# Side-chain chemistry at the interface between a helical minibinder and FliJ

A helical surface that mixes charge with grease poses a double problem: a binder must cover nonpolar side chains without stranding the charged ones beside them. The site considered here, on the flagellar protein FliJ from Desulfovibrio, is of this kind. Trp77, Val78 and Tyr82 form a hydrophobic patch, while acidic and basic residues such as Asp49, Lys53, Glu57 and Asp89 occupy the neighbouring surface.

The target sequence is: MPRRCQKKGGMRVPFRFKMQKVLDYREQLEEEAKVNLAVQRARLAEAQDRLDKIKAELRQAEDRLVGAVLMDAAERWVLEQYVKGLRADAAHEALQVRMLEQLAEEARQLLAERAIDKKLLEKLKERQKQHYAREEQLKEQRTNDETATLRYKAPTL

The starting design, an 81-residue minibinder, is: NPSSRESSEELVDEQIRGRRRIVEKFIKRARAMNERIRAAAASGSPETRRREAEDERRFKRSFLRAWRRQGEEFRRRRRRQ

Folding the sequences together gives this model.
Amino acid sequence: MPRRCQKKGGMRVPFRFKMQKVLDYREQLEEEAKVNLAVQRARLAEAQDRLDKIKAELRQAEDRLVGAVLMDAAERWVLEQYVKGLRADAAHEALQVRMLEQLAEEARQLLAERAIDKKLLEKLKERQKQHYAREEQLKEQRTNDETATLRYKAPTL
Amino acid sequence: NPSSRESSEELVDEQIRGRRRIVEKFIKRARAMNERIRAAAASGSPETRRREAEDERRFKRSFLRAWRRQGEEFRRRRRRQ
Repeated sequence: MPRRCQKKGGMRVPFRFKMQKVLDYREQLEEEAKVNLAVQRARLAEAQDRLDKIKAELRQAEDRLVGAVLMDAAERWVLEQYVKGLRADAAHEALQVRMLEQLAEEARQLLAERAIDKKLLEKLKERQKQHYAREEQLKEQRTNDETATLRYKAPTL
Repeated sequence: NPSSRESSEELVDEQIRGRRRIVEKFIKRARAMNERIRAAAASGSPETRRREAEDERRFKRSFLRAWRRQGEEFRRRRRRQ
């Protein structure tokens, strides 16, 4: 999309976007959604790290149980309880990860909605800016053609 | 959020270390118990078998109590976070 340049002669009456406050608000909402998404992603990363640590310990305990040829029954029972406990911990943390994945996805979707809302209003602003620039060009051309007398008057201004 | 992330990882590391300590403690006790059972098995009496069963039940109860206590302490600390 090409950018439009204002003429130097038109700088006395700059383009003013009537909905600029609404656009500023939509920019604020988008920024808030960006921050929220970053927060949810950080929480998810922390939960994944915890799960990974528990899974690593679980793998070591399982390997120890499988590799034990000369382990007596009481020893094996203790290690089985350890594995069982670690599996429960991993299951609990995996539920947390799934919840945080959903929260992060919801935050991503909200950001996408805010970005679309802002983009639509940015496109409206650009259309109005181009229209304003075209009207200023037409006024300049009429003034040049009509010599000393302005053809257009704004009696209702 | 680096501070919050480090605290969460430290709690999991502490939980794992605490549970490892319990497991290794009871593995040592299991080995000592097995040596006593082996030494007593030469009698082969019904009293010896009954004592072995009671020792095993007591061992398991002690382990499960220690295990539950550690889990309760960890959950208390995690809720404070």

The binder's first helix runs along the site, and its second supplies aromatic side chains to the patch. All structures and binding outcomes here are computed, and none has been tested by experiment. Each round alters the best design so far and is compared with it. Residues belong to the binder unless identified as the target's.

## Round 1: aspartate 13 to leucine, arginine 19 to histidine, glutamate 24 to arginine, phenylalanine 26 to tryptophan

With these first-helix substitutions, the binder is predicted to bind less avidly. Leu13 still lies against target Lys53 but cannot form the salt bridge that aspartate makes. His19 exchanges a bridge to target Asp89 for packing on target Tyr82, and Arg24 loses the pairing with target Arg64. Trp26 retains contact with target Val78. The combined loss of charge pairs is the likely cost.

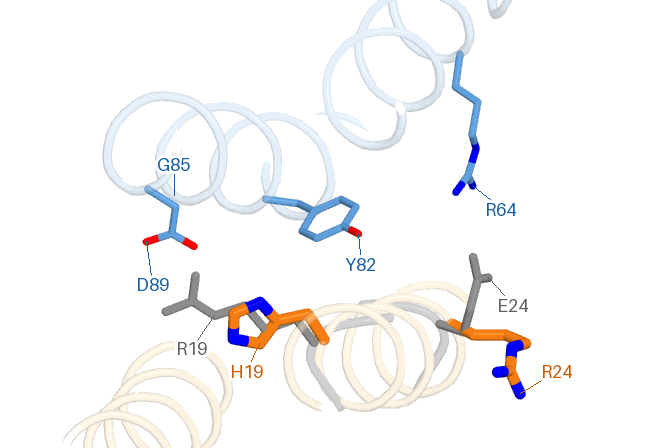
Arginine 19 to histidine and glutamate 24 to arginine near target Arg64, Tyr82 and Asp89, with old side chains gray, new ones orange and target residues blue. In every panel, a dashed line is a polar contact in that particular model; only those that persist from model to model count as bonds in the text.

## Round 2: glutamate 9 to glycine, phenylalanine 59 to isoleucine

Under this pair, modelled binding is worse. In the first helix, Gly9 removes a negative charge near target Asp49 but trades packing on target Lys53 for a backbone hydrogen bond. In the second, Ile59 loses the ring's contact with target Val78. Reduced packing, or glycine's poor helix propensity, may outweigh the relief from repulsion.

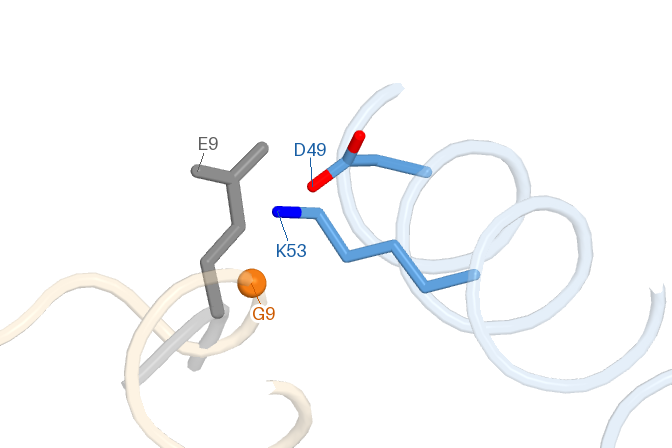
Glutamate 9 to glycine, beside target Asp49 and Lys53.

## Round 3: glutamine 15 to arginine, glutamate 24 to tyrosine, asparagine 34 to serine, phenylalanine 63 to lysine

My expectation is that these substitutions greatly weaken binding. No reliable complex emerges, so only the former contacts can guide interpretation. Gln15, Glu24 and Asn34 ordinarily meet target Asp89, Arg64 and Asp72, respectively. Phe63, in the second helix, covers target Trp77, Val78 and Gln81, and a charged lysine is plausibly a poor replacement on so nonpolar a surface.

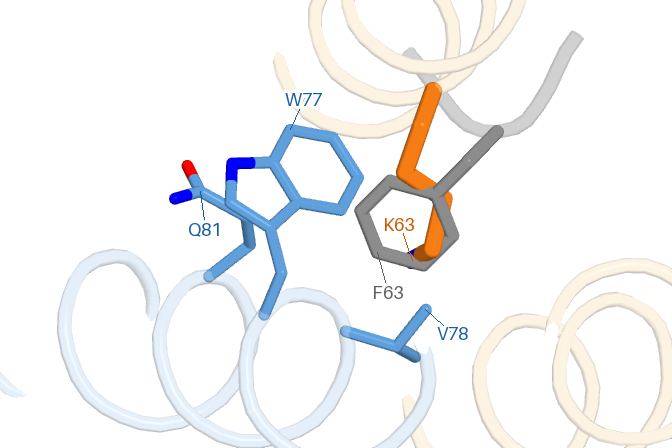
Phenylalanine 63 to lysine, with target Trp77, Val78 and Gln81.

## Round 4: arginine 5 to glutamine, lysine 60 to tyrosine

If both are made, the best design so far is predicted to be roughly matched. Gln5, near the start of the first helix, gives up arginine's contacts with target Glu46. Tyr60, in the second, keeps packing on target Trp77 and also reaches target Ala74. Either both effects are small or they cancel, and the starting design stays.

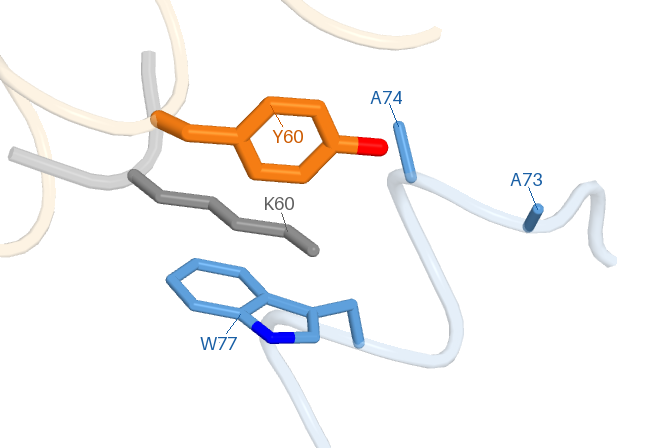
Lysine 60 to tyrosine, near target Ala73, Ala74 and Trp77.

## Round 5: isoleucine 16 to arginine, arginine 20 to leucine, phenylalanine 26 to glutamate, arginine 31 to histidine

For computed binding, this first-helix set is severely detrimental. Arg16 keeps isoleucine's contact with target Glu57 but leaves target Lys53, and the unchanged Asp13 loses that lysine too. Leu20 and His31 forfeit salt bridges to target Glu57 and Glu75, while Glu26 puts a carboxylate against target Val78. Charge and nonpolar surface appear mismatched in several places at once.

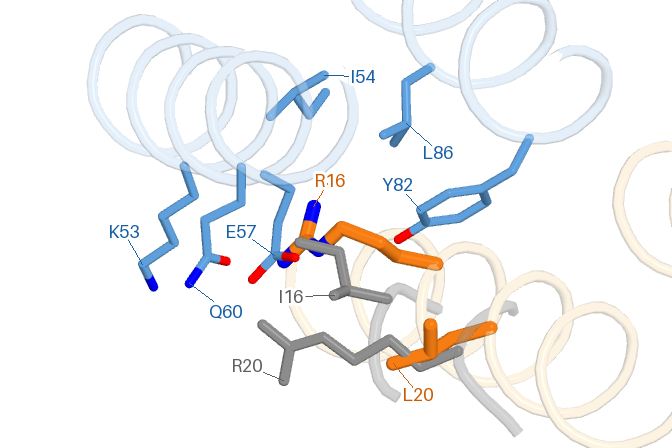
Isoleucine 16 to arginine and arginine 20 to leucine, near target Lys53, Glu57 and Tyr82.

## Round 6: arginine 5 to tryptophan, arginine 19 to valine, glutamate 24 to isoleucine, alanine 30 to valine

With these substitutions, the binder may well bind far less avidly, according to the prediction. Its placement becomes uncertain. Hydrophobic residues at 19 and 24 cannot pair with target Asp89 and Arg64, and tryptophan replaces the arginine beside target Glu46. Ala30 normally fits against target Ala74 and Glu75, where a branched valine could crowd the first helix.

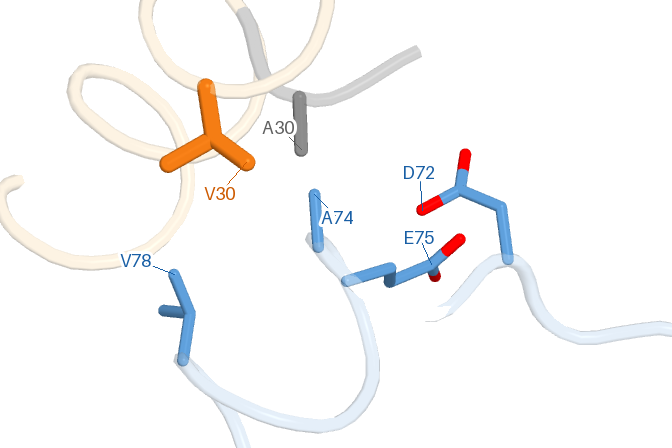
Alanine 30 to valine, among target Asp72, Ala74, Glu75 and Val78.

## Round 7: arginine 5 to glutamine, isoleucine 16 to alanine, valine 23 to asparagine, arginine 78 to valine

Under this combination, predicted binding is much worse, and the complex cannot be modelled with confidence. Alanine would withdraw bulk from target Lys53 and Glu57, asparagine would bring an amide to target Val78 and Tyr82, and valine would remove the second helix's salt bridge to target Glu93. Since Gln5 is tolerated in round 4, suspicion falls on the other three.

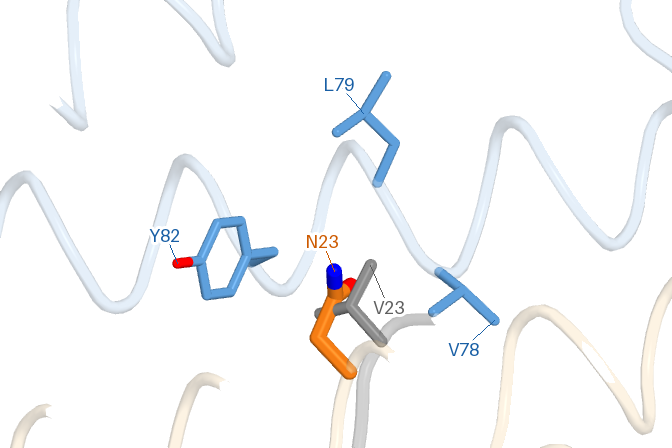
Valine 23 to asparagine, beside target Val78, Leu79 and Tyr82.

## Round 8: glutamate 9 to valine, arginine 19 to lysine

My reading of the prediction is that this pair strengthens binding. Val9 removes the like charge near target Asp49 and, unlike glycine, packs against both that residue and target Lys53. Lys19 preserves the salt bridge to target Asp89. Relieving repulsion while retaining packing is the likeliest explanation, although the two substitutions are not separated. Both are carried forward.

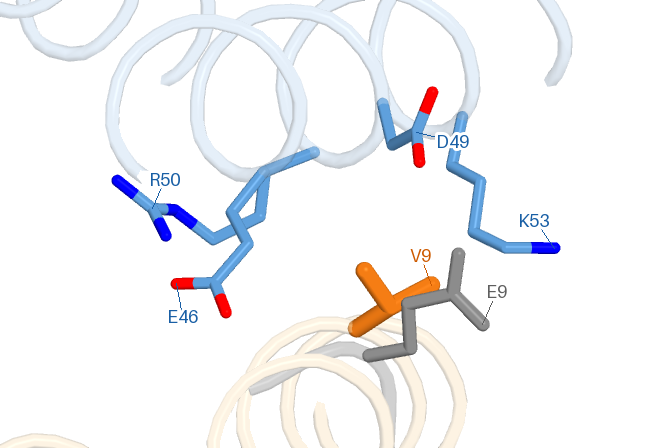
Glutamate 9 to valine, near target Glu46, Asp49, Arg50 and Lys53.

## Round 9: isoleucine 16 to glutamate, lysine 19 to methionine, lysine 60 to histidine, arginine 78 to tyrosine

If these go ahead, the best design so far is expected to remain much the better binder. The variant finds no dependable position on FliJ. Glutamate would replace the packing on target Lys53, Ile54 and Glu57 with a charge that could repel the last of these. Met19 and Tyr78 cannot sustain bridges to target Asp89 and Glu93, and the effect of His60 beside target Trp77 is unresolved.

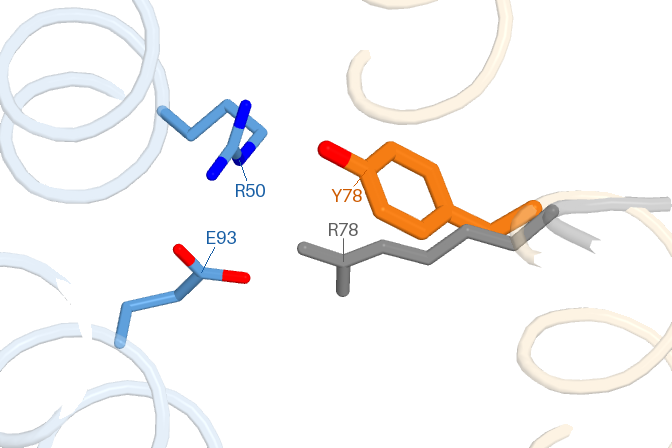
Arginine 78 to tyrosine near target Arg50 and Glu93, with the variant laid onto the earlier design's pose.

## Round 10: arginine 20 to lysine, valine 23 to tyrosine, lysine 60 to arginine, arginine 78 to alanine

For modelled binding, these substitutions are about neutral. Lys20 only grazes target Glu57, and Glu24 loses its bridge to target Arg64. Ala78 gives up target Glu93 but also escapes the like charge of target Arg50. Tyr23 extends the packing on target Val78 and Tyr82 to Leu79, which may compensate, while Arg60 stays on target Trp77. Evidently some salt bridges can be spared in this setting. Nothing is carried forward.

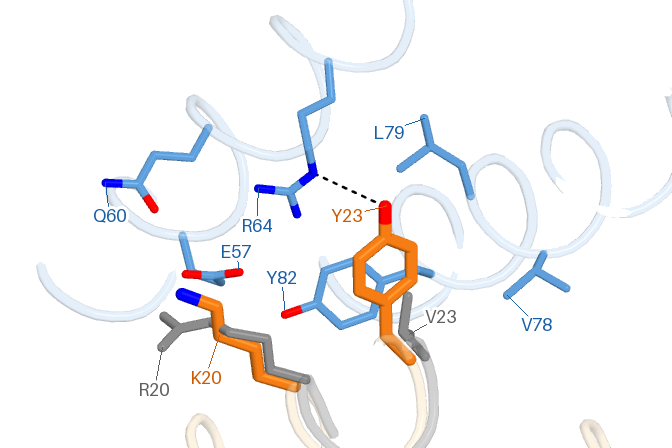
Valine 23 to tyrosine and arginine 20 to lysine, with target Glu57, Val78, Leu79 and Tyr82.

## Round 11: arginine 5 to methionine, phenylalanine 63 to alanine

With this pair, the binder is predicted to hold the target less avidly. Met5 leaves target Glu46, a loss already tolerated in round 4. Ala63 still touches target Trp77 but no longer reaches target Val78 or Gln81. The missing ring is therefore the more probable cause, in keeping with round 3.

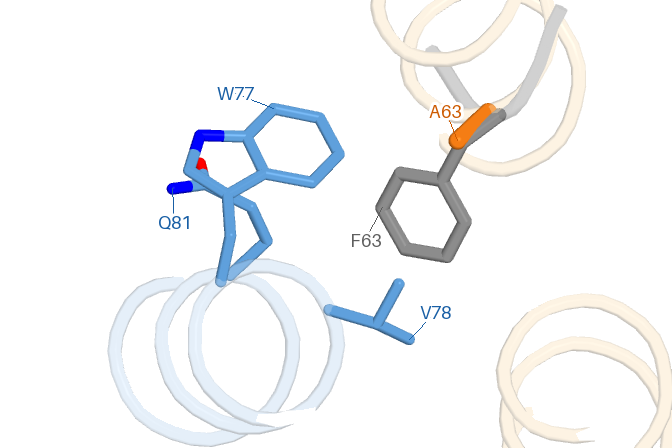
Phenylalanine 63 to alanine, facing target Trp77, Val78 and Gln81.

## Round 12: isoleucine 16 to leucine, lysine 60 to glutamine

Under these substitutions, computed binding is essentially unaffected, and neither is retained. Leu16 loses target Ile54 but still packs on target Lys53 and Glu57, while Gln60 remains against target Trp77. Position 16 seems to need aliphatic bulk more than an exact shape, and position 60 appears not to need its charge.

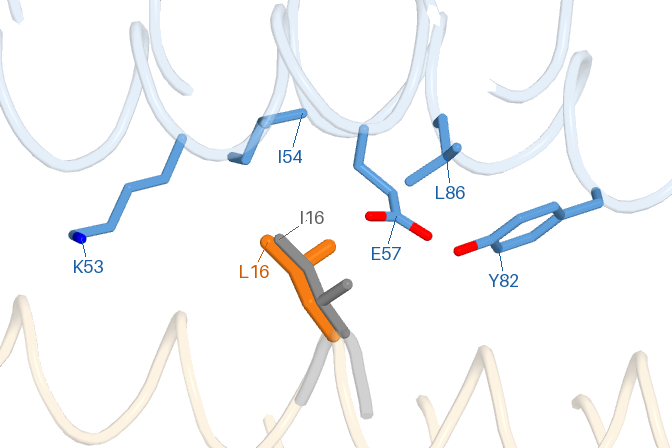
Isoleucine 16 to leucine, near target Lys53, Ile54 and Glu57.

## Round 13: asparagine 1 to aspartate, serine 8 to isoleucine, arginine 20 to glutamine, isoleucine 27 to valine

My expectation is that this set weakens binding sharply. Position 1, in the terminal loop, makes no lasting contact in either form. In the first helix, Ile8 replaces a hydrogen bond to target Arg50 with packing on target Glu46 and Arg50. Gln20 reduces the bridge with target Glu57 to a hydrogen bond, and Val27 loses target Val78. The altered polar contacts may contribute, but these modest changes do not fully explain so large a decline.

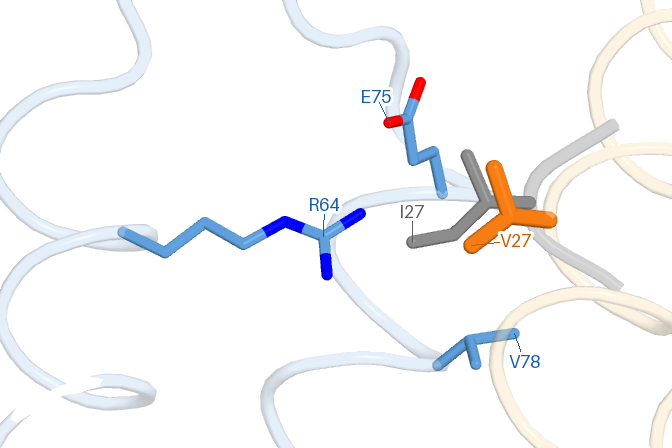
Isoleucine 27 to valine, with target Arg64, Glu75 and Val78.

## Round 14: isoleucine 16 to leucine, isoleucine 27 to valine

If both are adopted, the best design so far is approximately matched in the prediction, so it stands. Leu16 again loses target Ile54, and the shorter Val27 keeps target Glu75 while losing Val78. This tolerance suggests that Val27 alone does not account for round 13.

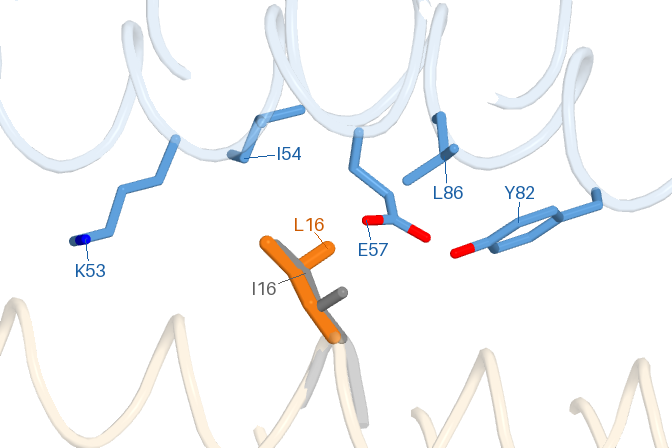
Isoleucine 16 to leucine, with target Lys53, Ile54, Glu57, Tyr82 and Leu86.

## Round 15: glutamine 15 to aspartate, lysine 60 to glutamine, tryptophan 67 to tyrosine, glutamine 81 to leucine

For predicted binding, this combination is beneficial, and all four substitutions are carried forward. In the second helix, Tyr67 and Gln60 preserve packing on target Tyr82 and Trp77, and the unchanged Arg78 now packs on target Arg50. The terminal Leu81 makes no steady contact. Asp15 actually places a like charge near target Asp89, which glutamine only brushes. The contacts offer no clear explanation for the gain.

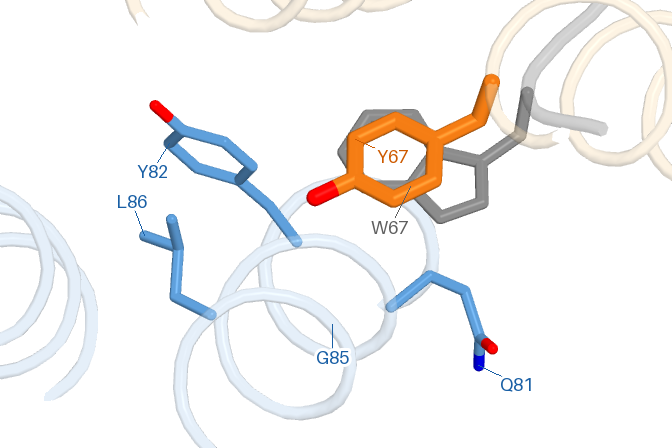
Tryptophan 67 to tyrosine, near target Gln81, Tyr82, Gly85 and Leu86.

## Round 16: isoleucine 27 to valine, arginine 69 to glutamate

With this pair, the binder is expected to bind much as before, and neither substitution is kept. Val27 again retains target Glu75 and loses Val78. Position 69, in the second helix, has no persistent target contact with either side chain, which probably explains why its charge can be reversed.

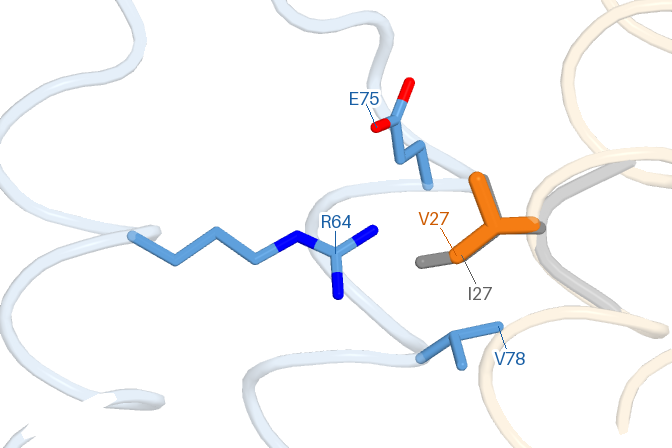
Isoleucine 27 to valine, beside target Arg64, Glu75 and Val78.

## The resulting design and the demands of the site

The best design overall is that of round 15, which carries Val9, Asp15, Lys19, Gln60, Tyr67 and Leu81. Its interface is modelled with confidence, and it is predicted to bind better than the starting design.

Its sequence is: NPSSRESSVELVDEDIRGKRRIVEKFIKRARAMNERIRAAAASGSPETRRREAEDERRFQRSFLRAYRRQGEEFRRRRRRL

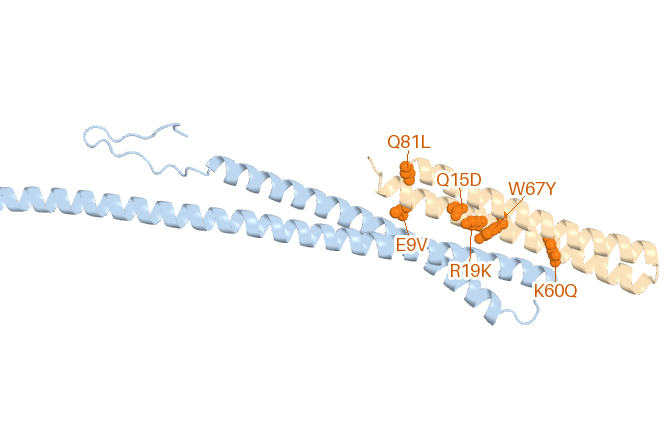
The final complex, with the target pale blue, the binder pale orange and side chains that differ from the start as orange spheres.

Because substitutions are always made together, preferences at single positions remain inferences. The predictions favor a nonpolar cover for target Trp77, Val78 and Tyr82: phenylalanines at 26, 59 and 63, an aromatic ring at 67, and valine or tyrosine at 23. Along the first helix, they favor valine over an acid at 9, isoleucine or leucine at 16, isoleucine or valine at 27, and a small alanine at 30.

Around this packing, the favored designs keep positive residues at 19, 20 and 31, facing target Asp89, Glu57 and Glu75. They also keep Asp13 and Glu24 opposite target Lys53 and Arg64, and Ser8 beside target Arg50. Positions 5, 60 and 69 appear more permissive. What the predictions disfavor is placing charge at 16, 26 or 63, shrinking the side chain at 16 or 63, and removing several complementary charges without supplying new packing.